Researcher: The target is a bacterial pyruvate/ketoisovalerate oxidoreductase catalytic domain-containing protein: MTETTNLIFAGVGGQGVLLIAELTARAAVRAGFDVKQTEVHGVSQRGGSVESHVRFGPEVHSPLVIAGQADVVIGLEKLEGLRYASFVNPQSGTLLINDHEIIPGSVANAAERYPHHALDFLRAKGLKVVALPASQCARDLGDGRIANVIMLGAMSALLPRTPKEVWLATLNERIPEKHRALNLKAFETGRMSLTLPFAPSRREERREREGVGDG

The starting design is a 70-residue minibinder: SETDDERLDRIFELAYEYQKKNHPNYTDDDVDDDLMEEVINFLESQGIYGVTKEQMEYVLQTVLAFITLF

Computed backbone of the complex, before any changes:
């Protein structure tokens, strides 16, 4: 019997942080778990920051994730993801970052290099960091606003106790019919990026462990 | 001469050692203009110039995760 799953969703206003936190909570309820979720915090503290915590398991008493205990921290924006990196469980957790700037730093000015170097620095010390170009993928699918659902799809691949069919049913119930096909495609795109080899991160280029480490 | 990657390695490592020694229990709330200026001044004492507060925020959030977790 596993204990509680602990998740943090971070980004800035307009990125749909609360929607994917809601979808996660709904999926966890559908999977039969007890679920607790925070409301929006910190929006005024740094101007535009949004965070939400979702915890689910057999019995959950508090919505707040403790530092070092998160199974996944999703950052829809890099600095906001880094802000909560200290919450990631260093043994088993994942920092999952939307980073359309995975392209090598030879293009970057100094400001652009700092976020990429930060992720590499954490990886070098053993933190599992997965970066996806979700914003670019969303634009390629025709609507940049679905980057959040691409990231949700990726996260779902890291949460085996909430099976894929539960997520798909949750999306079908929550997303208005007009937008459903695009959001389902976004979810599948994100999930496939974690379950199939694609373009490896610098750390993940090393090995076959990529498939194992994500399970 | 030092490459850009080598310079960034030095910046992150020096900031890490500085924070571990001087502020081992700092939190996200402590990352403000005063702390960023403090670490920028330290880097200048080590011969590293031109790090902005915006860049330092990335450094200190990364170092915070590192000190907290490892």
């Amino acid at each position: 019997m596993t204990e509680t799953t602990n998740l943090i969703f971070a980004g800035v206003g307009g990125q749909g942080v609360l929607l994917i936190a809601e979808l996660t909570a709904r999926a966890a309820v559908r999977a039969g778990f007890d679920v607790k979720q925070t409301e929006v915090h910190g929006v005024s503290q740094r101007g535009g920051s949004v965070e939400s915590h979702v915890r689910f398991g057999p019995e959950v008493h508090s919505p707040l994730v403790i530092a070092g205990q998160a199974d996944v921290v999703i950052g829809l924006e890099k600095l906001e993801g880094l802000r909560y990196a200290s919450f990631v469980n260093p043994q088993s957790g994942t920092l999952l970052i939307n980073d359309h700037e995975i392209i090598p730093g030879s293009v970057a000015n100094a400001a652009e290099r700092y976020p990429h170097h930060a992720l590499d620095f954490l990886r070098a010390k053993g933190l599992k960091v997965v970066a996806l170009p979700a914003s670019q993928c969303a634009r390629d699918l025709g609507d940049g606003r679905i980057a959040n659902v691409i990231m949700l799809g990726a996260m779902s691949a890291l949460l085996p106790r909430t099976p894929k069919e539960v997520w798909l049913a949750t999306l079908n119930e929550r997303i208005p019919e007009k937008h459903r096909a695009l959001n389902l495609k976004a979810f599948e795109t994100g999930r496939m990026s974690l379950t199939l080899p694609f373009a490896p991160s610098r750390r993940e280029e090393r090995r076959e462990r990529e498939g194992v480490g994500d399970g | 001469s030092e490459t850009d990657d080598e310079r960034l390695d030095r910046i992150f490592e020096l900031a890490y050692e500085y924070q571990k020694k001087n502020h081992p229990n700092y939190t996200d709330d402590d990352v403000d203009d005063d702390l960023m200026e403090e670490v920028i001044n330290f880097l200048e004492s080590q011969g590293i110039y031109g790090v902005t507060k915006e860049q330092m925020e990335y450094v200190l959030q990364t170092v915070l995760a590192f000190i907290t977790l490892f």

How does it sit?

Modeller: All structures and binding effects here are computed, not measured. The binder's third helix lays Tyr58, Thr62 and Phe66 across a largely hydrophobic target surface that includes Leu79, Leu82, Tyr114 and Phe121. From the first helix, Leu8 and Phe12 rest against target Tyr114 and His117. Binder Asp4, Asp28 and Glu57 form salt bridges with target arginines. Each round is compared with the baseline, the best design so far.

Researcher: What happens with Gln55 to Trp, in the third helix?

Modeller: It is predicted to be very harmful. Gln55 lies against target Tyr114, whereas the variant has no reliable placement on the target. The indole may be too bulky here.

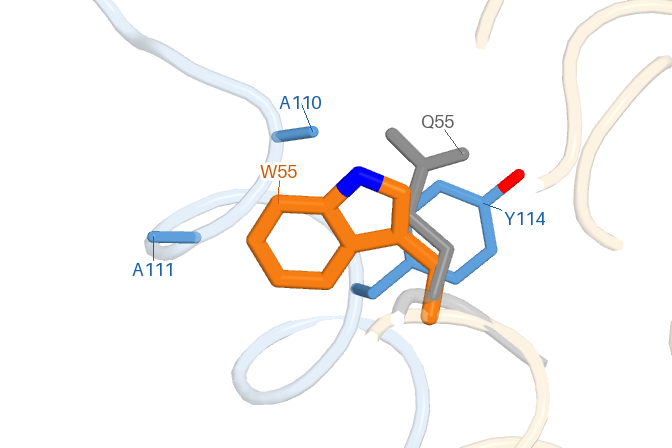
Gln55 to Trp, with the old side chain gray, the new one orange, and target Ala110, Ala111 and Tyr114 blue. These views use one predicted model apiece and draw its polar contacts as dashes; only those that persist from model to model count as bonds in the text.

Researcher: And Thr62 to Trp, further along that helix?

Modeller: This variant is expected to be a much weaker binder. Thr62 nestles among target Ala118, Phe121 and Leu122, probably with too little room for tryptophan. The variant's position is too uncertain to describe its contacts.

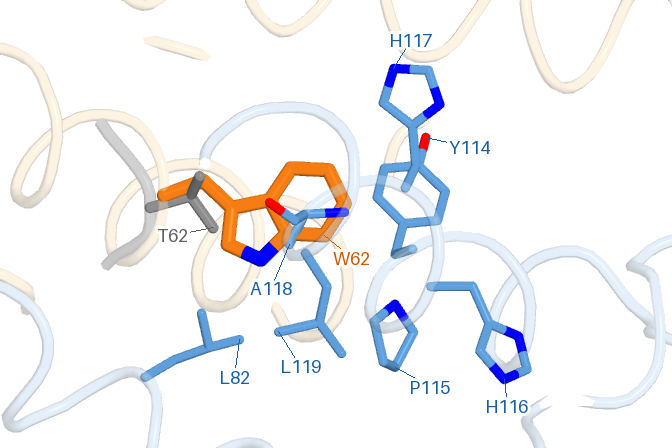
Thr62 to Trp, overlaid on the earlier pose, near target Leu82, Tyr114 and Ala118.

Researcher: What about Tyr16 to Glu, in the first helix?

Modeller: That is predicted to be helpful and becomes the baseline. Tyr16 has no consistent partner, while Glu16 forms a salt bridge with target Lys125. The charge pairing plausibly outweighs the loss of packing between binder Ile11 and target Tyr114, and between binder Gln61 and target Leu82.

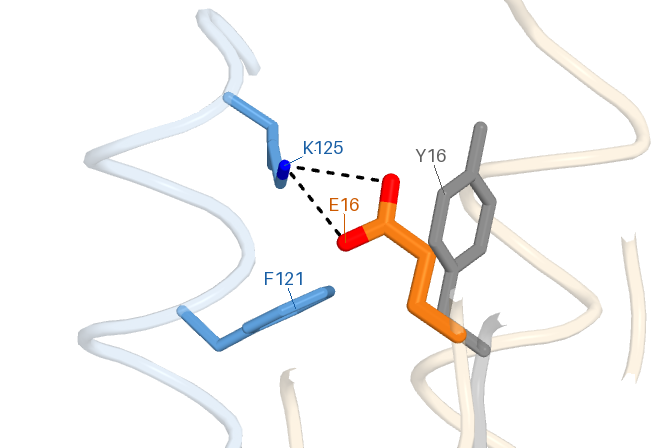
Tyr16 to Glu beside target Phe121 and Lys125.

Researcher: Asp5 to Ala, near that helix's start?

Modeller: It is predicted to be harmless but brings no gain, so Asp5 stays. Either side chain only grazes target His117.

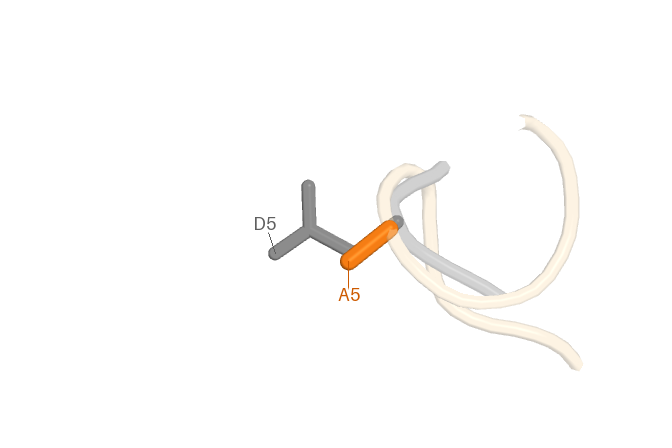
Asp5 to Ala, with no target residue close enough to draw.

Researcher: How does Asp28 to Val fare, in the loop after the first helix?

Modeller: It is expected to help and is carried forward. In the baseline, Asp28 hydrogen-bonds to target Ser86. Valine instead sits against target Arg83 and Tyr84, suggesting that nonpolar contact suits this spot better.

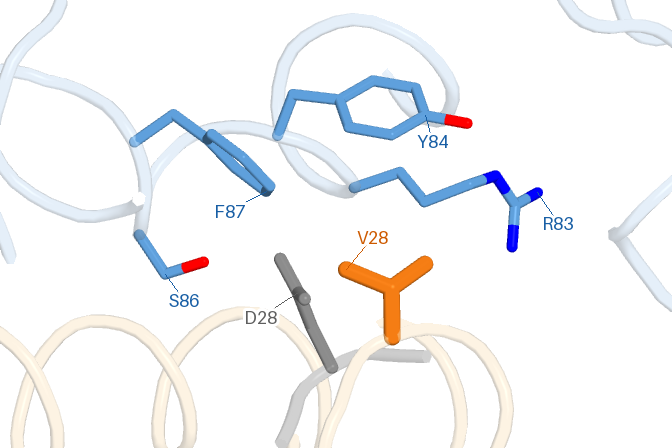
Asp28 to Val, with the old binder overlaid on the new pose, near target Arg83, Tyr84 and Ser86.

Researcher: And Leu69 to Val, at the end of the third helix?

Modeller: That is expected to hurt, so leucine stays. Leu69 touches target Ser86 and Pro90, which the shorter valine apparently cannot reach consistently. Contacts shift elsewhere too, with binder Phe70 leaving target Lys125.

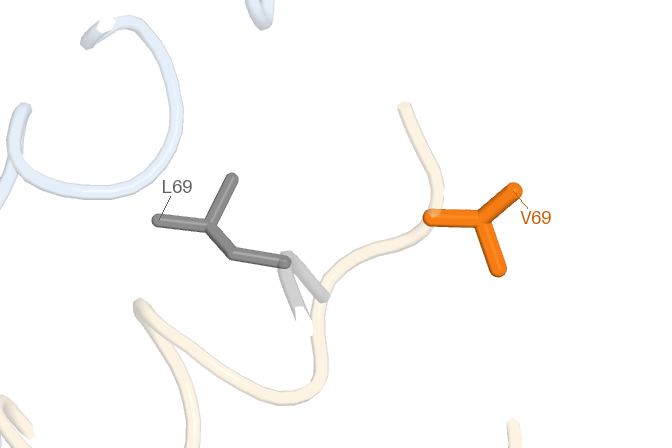
Leu69 to Val, with the old binder overlaid on the new pose and no target residue close enough to draw.

Researcher: What does Tyr58 to Trp do in the third helix?

Modeller: The variant is expected to be a weaker binder and is set aside. Tryptophan keeps tyrosine's contacts with target Leu79, Leu82, Tyr114 and Pro115, and adds Lys78. These contacts do not explain the decline.

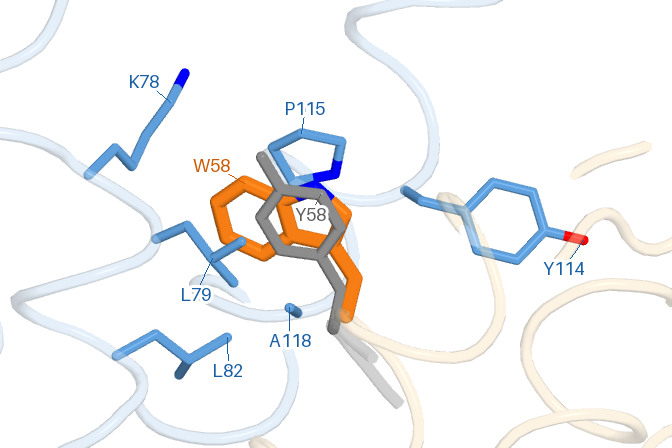
Tyr58 to Trp among target Lys78, Leu79, Leu82 and Tyr114.

Researcher: Phe66 to Gln, on the same helix?

Modeller: This mutation is predicted to be very harmful. Phe66 lies against target Phe121, Leu122 and Lys125, and glutamine loses Leu122. Binder Glu57 also loses its salt bridge to target Arg83, and binder Ala65 leaves target Ala85 and Ser86. A polar amide beside this hydrophobic patch may unsettle the helix's seating.

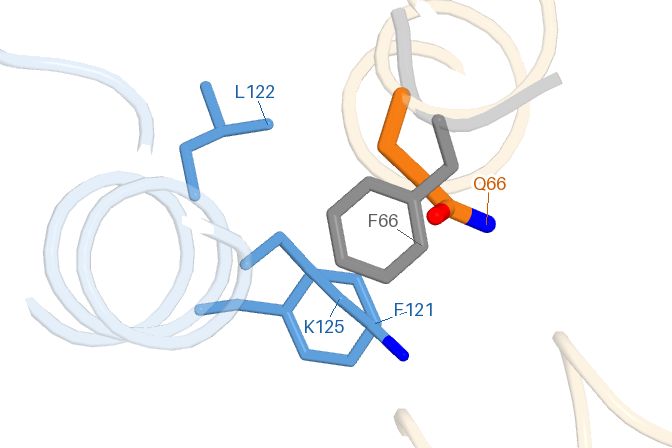
Phe66 to Gln near target Phe121, Leu122 and Lys125.

Researcher: How about Arg7 to Trp, in the first helix?

Modeller: It is expected to hurt badly. Arg7 only brushes target Tyr114, and tryptophan finds no lasting contact. Among other shifts, binder Glu57 loses its salt bridge to target Arg83, and binder Gln61 loses its contact there. The damage may therefore be indirect.

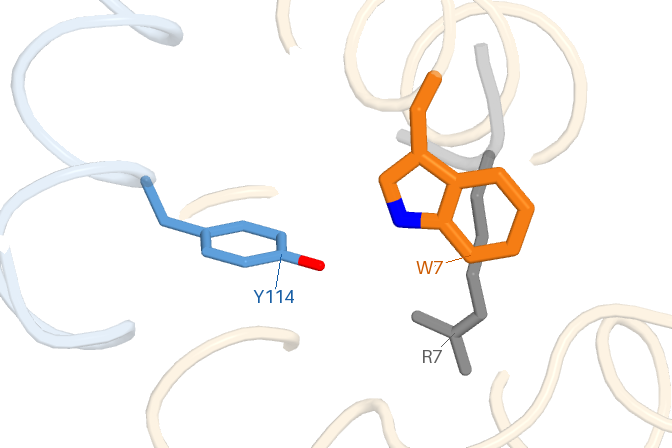
Arg7 to Trp near target Tyr114.

Researcher: What of Gln55 to Phe?

Modeller: A much weaker binder is expected. Phenylalanine still meets target Tyr114, as glutamine does, but binder Val59 no longer touches that ring. Together with the tryptophan result, this suggests that aromatic bulk fits poorly here.

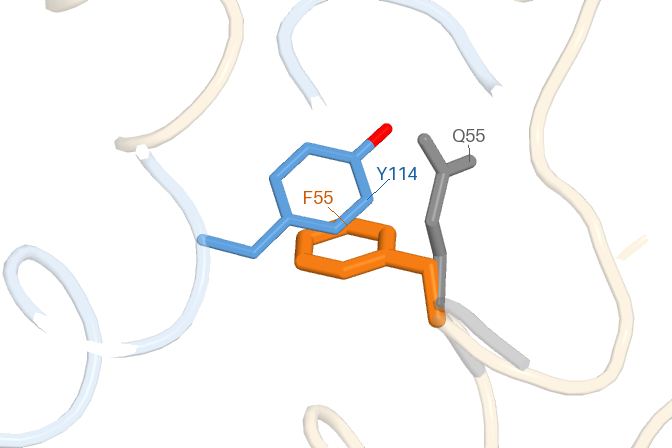
Gln55 to Phe beside target Tyr114.

Researcher: And Ala65 to Val, in the third helix?

Modeller: That is predicted to be very harmful. Alanine's methyl sits against target Ala85 and Ser86, and with valine no dependable bound arrangement emerges. The gap is probably too tight for a branched side chain.

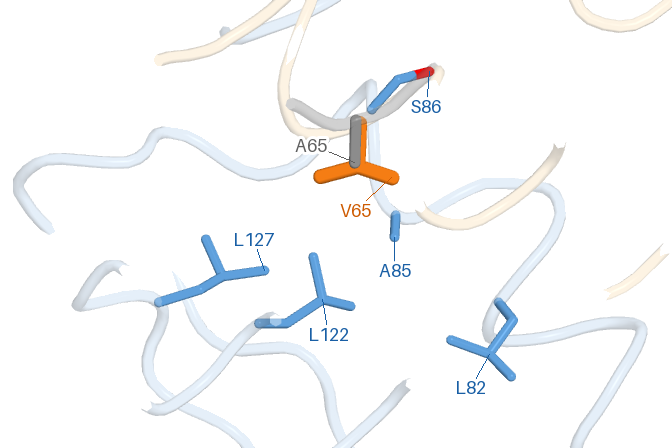
Ala65 to Val, overlaid on the earlier pose, near target Ala85, Ser86 and Leu122.

Researcher: Gln61 to Val, one helical turn earlier?

Modeller: This variant is expected to be a stronger binder and becomes the baseline. Gln61 touches only target Arg83 at this stage, while valine meets both Arg83 and Leu82. A compact hydrophobic group likely complements that leucine better than an amide does.

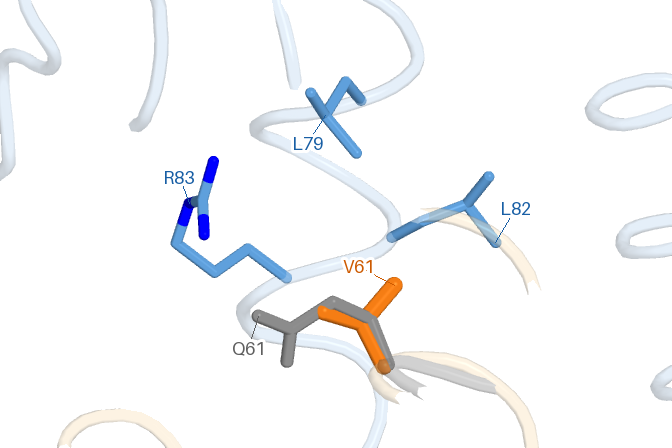
Gln61 to Val near target Leu79, Leu82 and Arg83.

Researcher: What comes of Ala65 to Tyr?

Modeller: It is expected to hurt greatly. The ring keeps target Ser86 and trades Ala85 for Leu122 and Leu127. However, binder Leu69 loses target Ser86, and binder Phe70 loses target Pro90 and Lys125. As with valine, size seems to be the problem, here displacing the binder's tail.

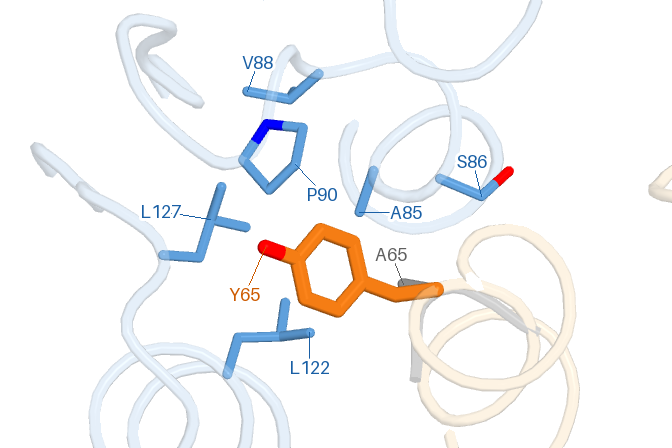
Ala65 to Tyr among target Ala85, Ser86, Leu122 and Leu127.

Researcher: And Phe66 to Ala?

Modeller: It is predicted to be helpful and joins the baseline. Alanine gives up target Phe121 and Leu122, keeping only Lys125. Meanwhile binder Phe12 gains target Tyr114, binder Ala65 gains target Leu122, and Glu16's salt bridge, absent from the preceding baseline, returns. A small nonpolar residue may let the helices settle in a way that the longer, polar glutamine does not, although that round also lacks Val61.

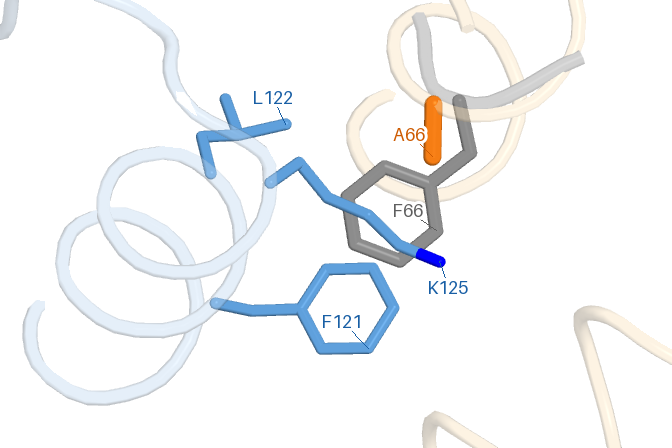
Phe66 to Ala near target Phe121, Leu122 and Lys125.

Researcher: What about Asp33 to Asn, in the second helix?

Modeller: The mutation is expected to neither help nor hurt, so Asp33 stays. A salt bridge with target Arg46 gives way to a hydrogen bond with target Gln45, apparently an even trade.

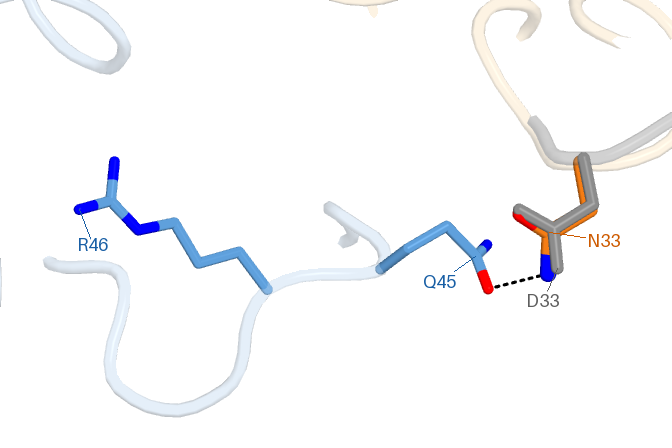
Asp33 to Asn beside target Gln45 and Arg46.

Researcher: How does Tyr58 to Trp fare on the present baseline?

Modeller: Here it is predicted to be harmless, without a gain, so tyrosine remains. Tryptophan again adds target Lys78 to tyrosine's contacts, and this time binder Ile11 gains target Tyr114. Its cost seems to depend on the surroundings, which now include binder Val61 and Ala66.

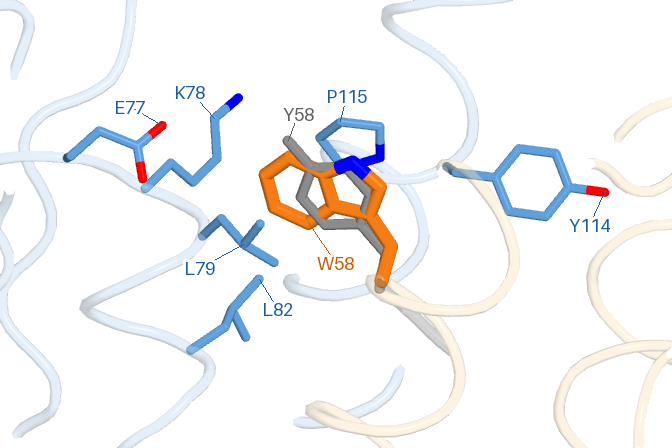
Tyr58 to Trp near target Lys78, Leu79, Tyr114 and Pro115.

Researcher: Which design ranks highest overall?

Modeller: The one combining Tyr16 to Glu, Asp28 to Val, Gln61 to Val and Phe66 to Ala, which is expected to be a much stronger binder than the start: SETDDERLDRIFELAEEYQKKNHPNYTVDDVDDDLMEEVINFLESQGIYGVTKEQMEYVLVTVLAAITLF

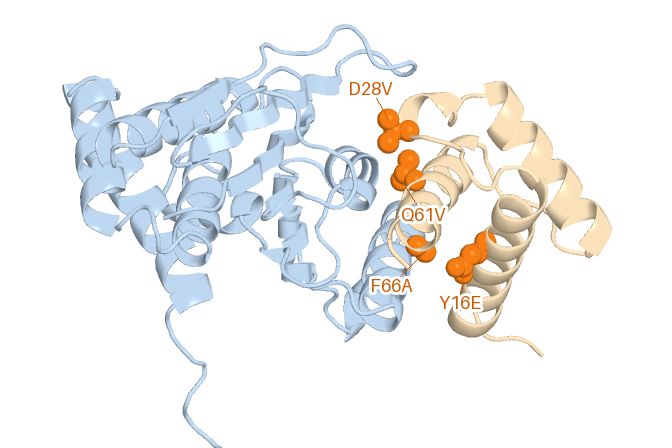
The final complex, with the target pale blue, the binder pale orange and the side chains that differ from the start as orange spheres.

Researcher: What does this target want from a binder?

Modeller: The predictions favor two helices fitted closely over its hydrophobic surface. Binder Leu8, Phe12 and Tyr58 surround target Tyr114, while Val28 and Val61 give compact nonpolar contact around target Arg83. Leucine at binder position 69 supplies the reach to target Pro90. Acidic residues at binder positions 4, 16, 33 and 57 pair with the target's positive charges, though asparagine serves about equally at 33.

Along the third helix, the predictions favor modest size: glutamine at 55, threonine at 62, and alanine at 65 and 66. They argue against aromatics at 55, tryptophan at 7 or 62, larger residues at 65 and glutamine at 66, and they show no benefit from enlarging Tyr58. A side chain that lets its neighbors stay seated appears to be worth more than one that merely adds contacts of its own.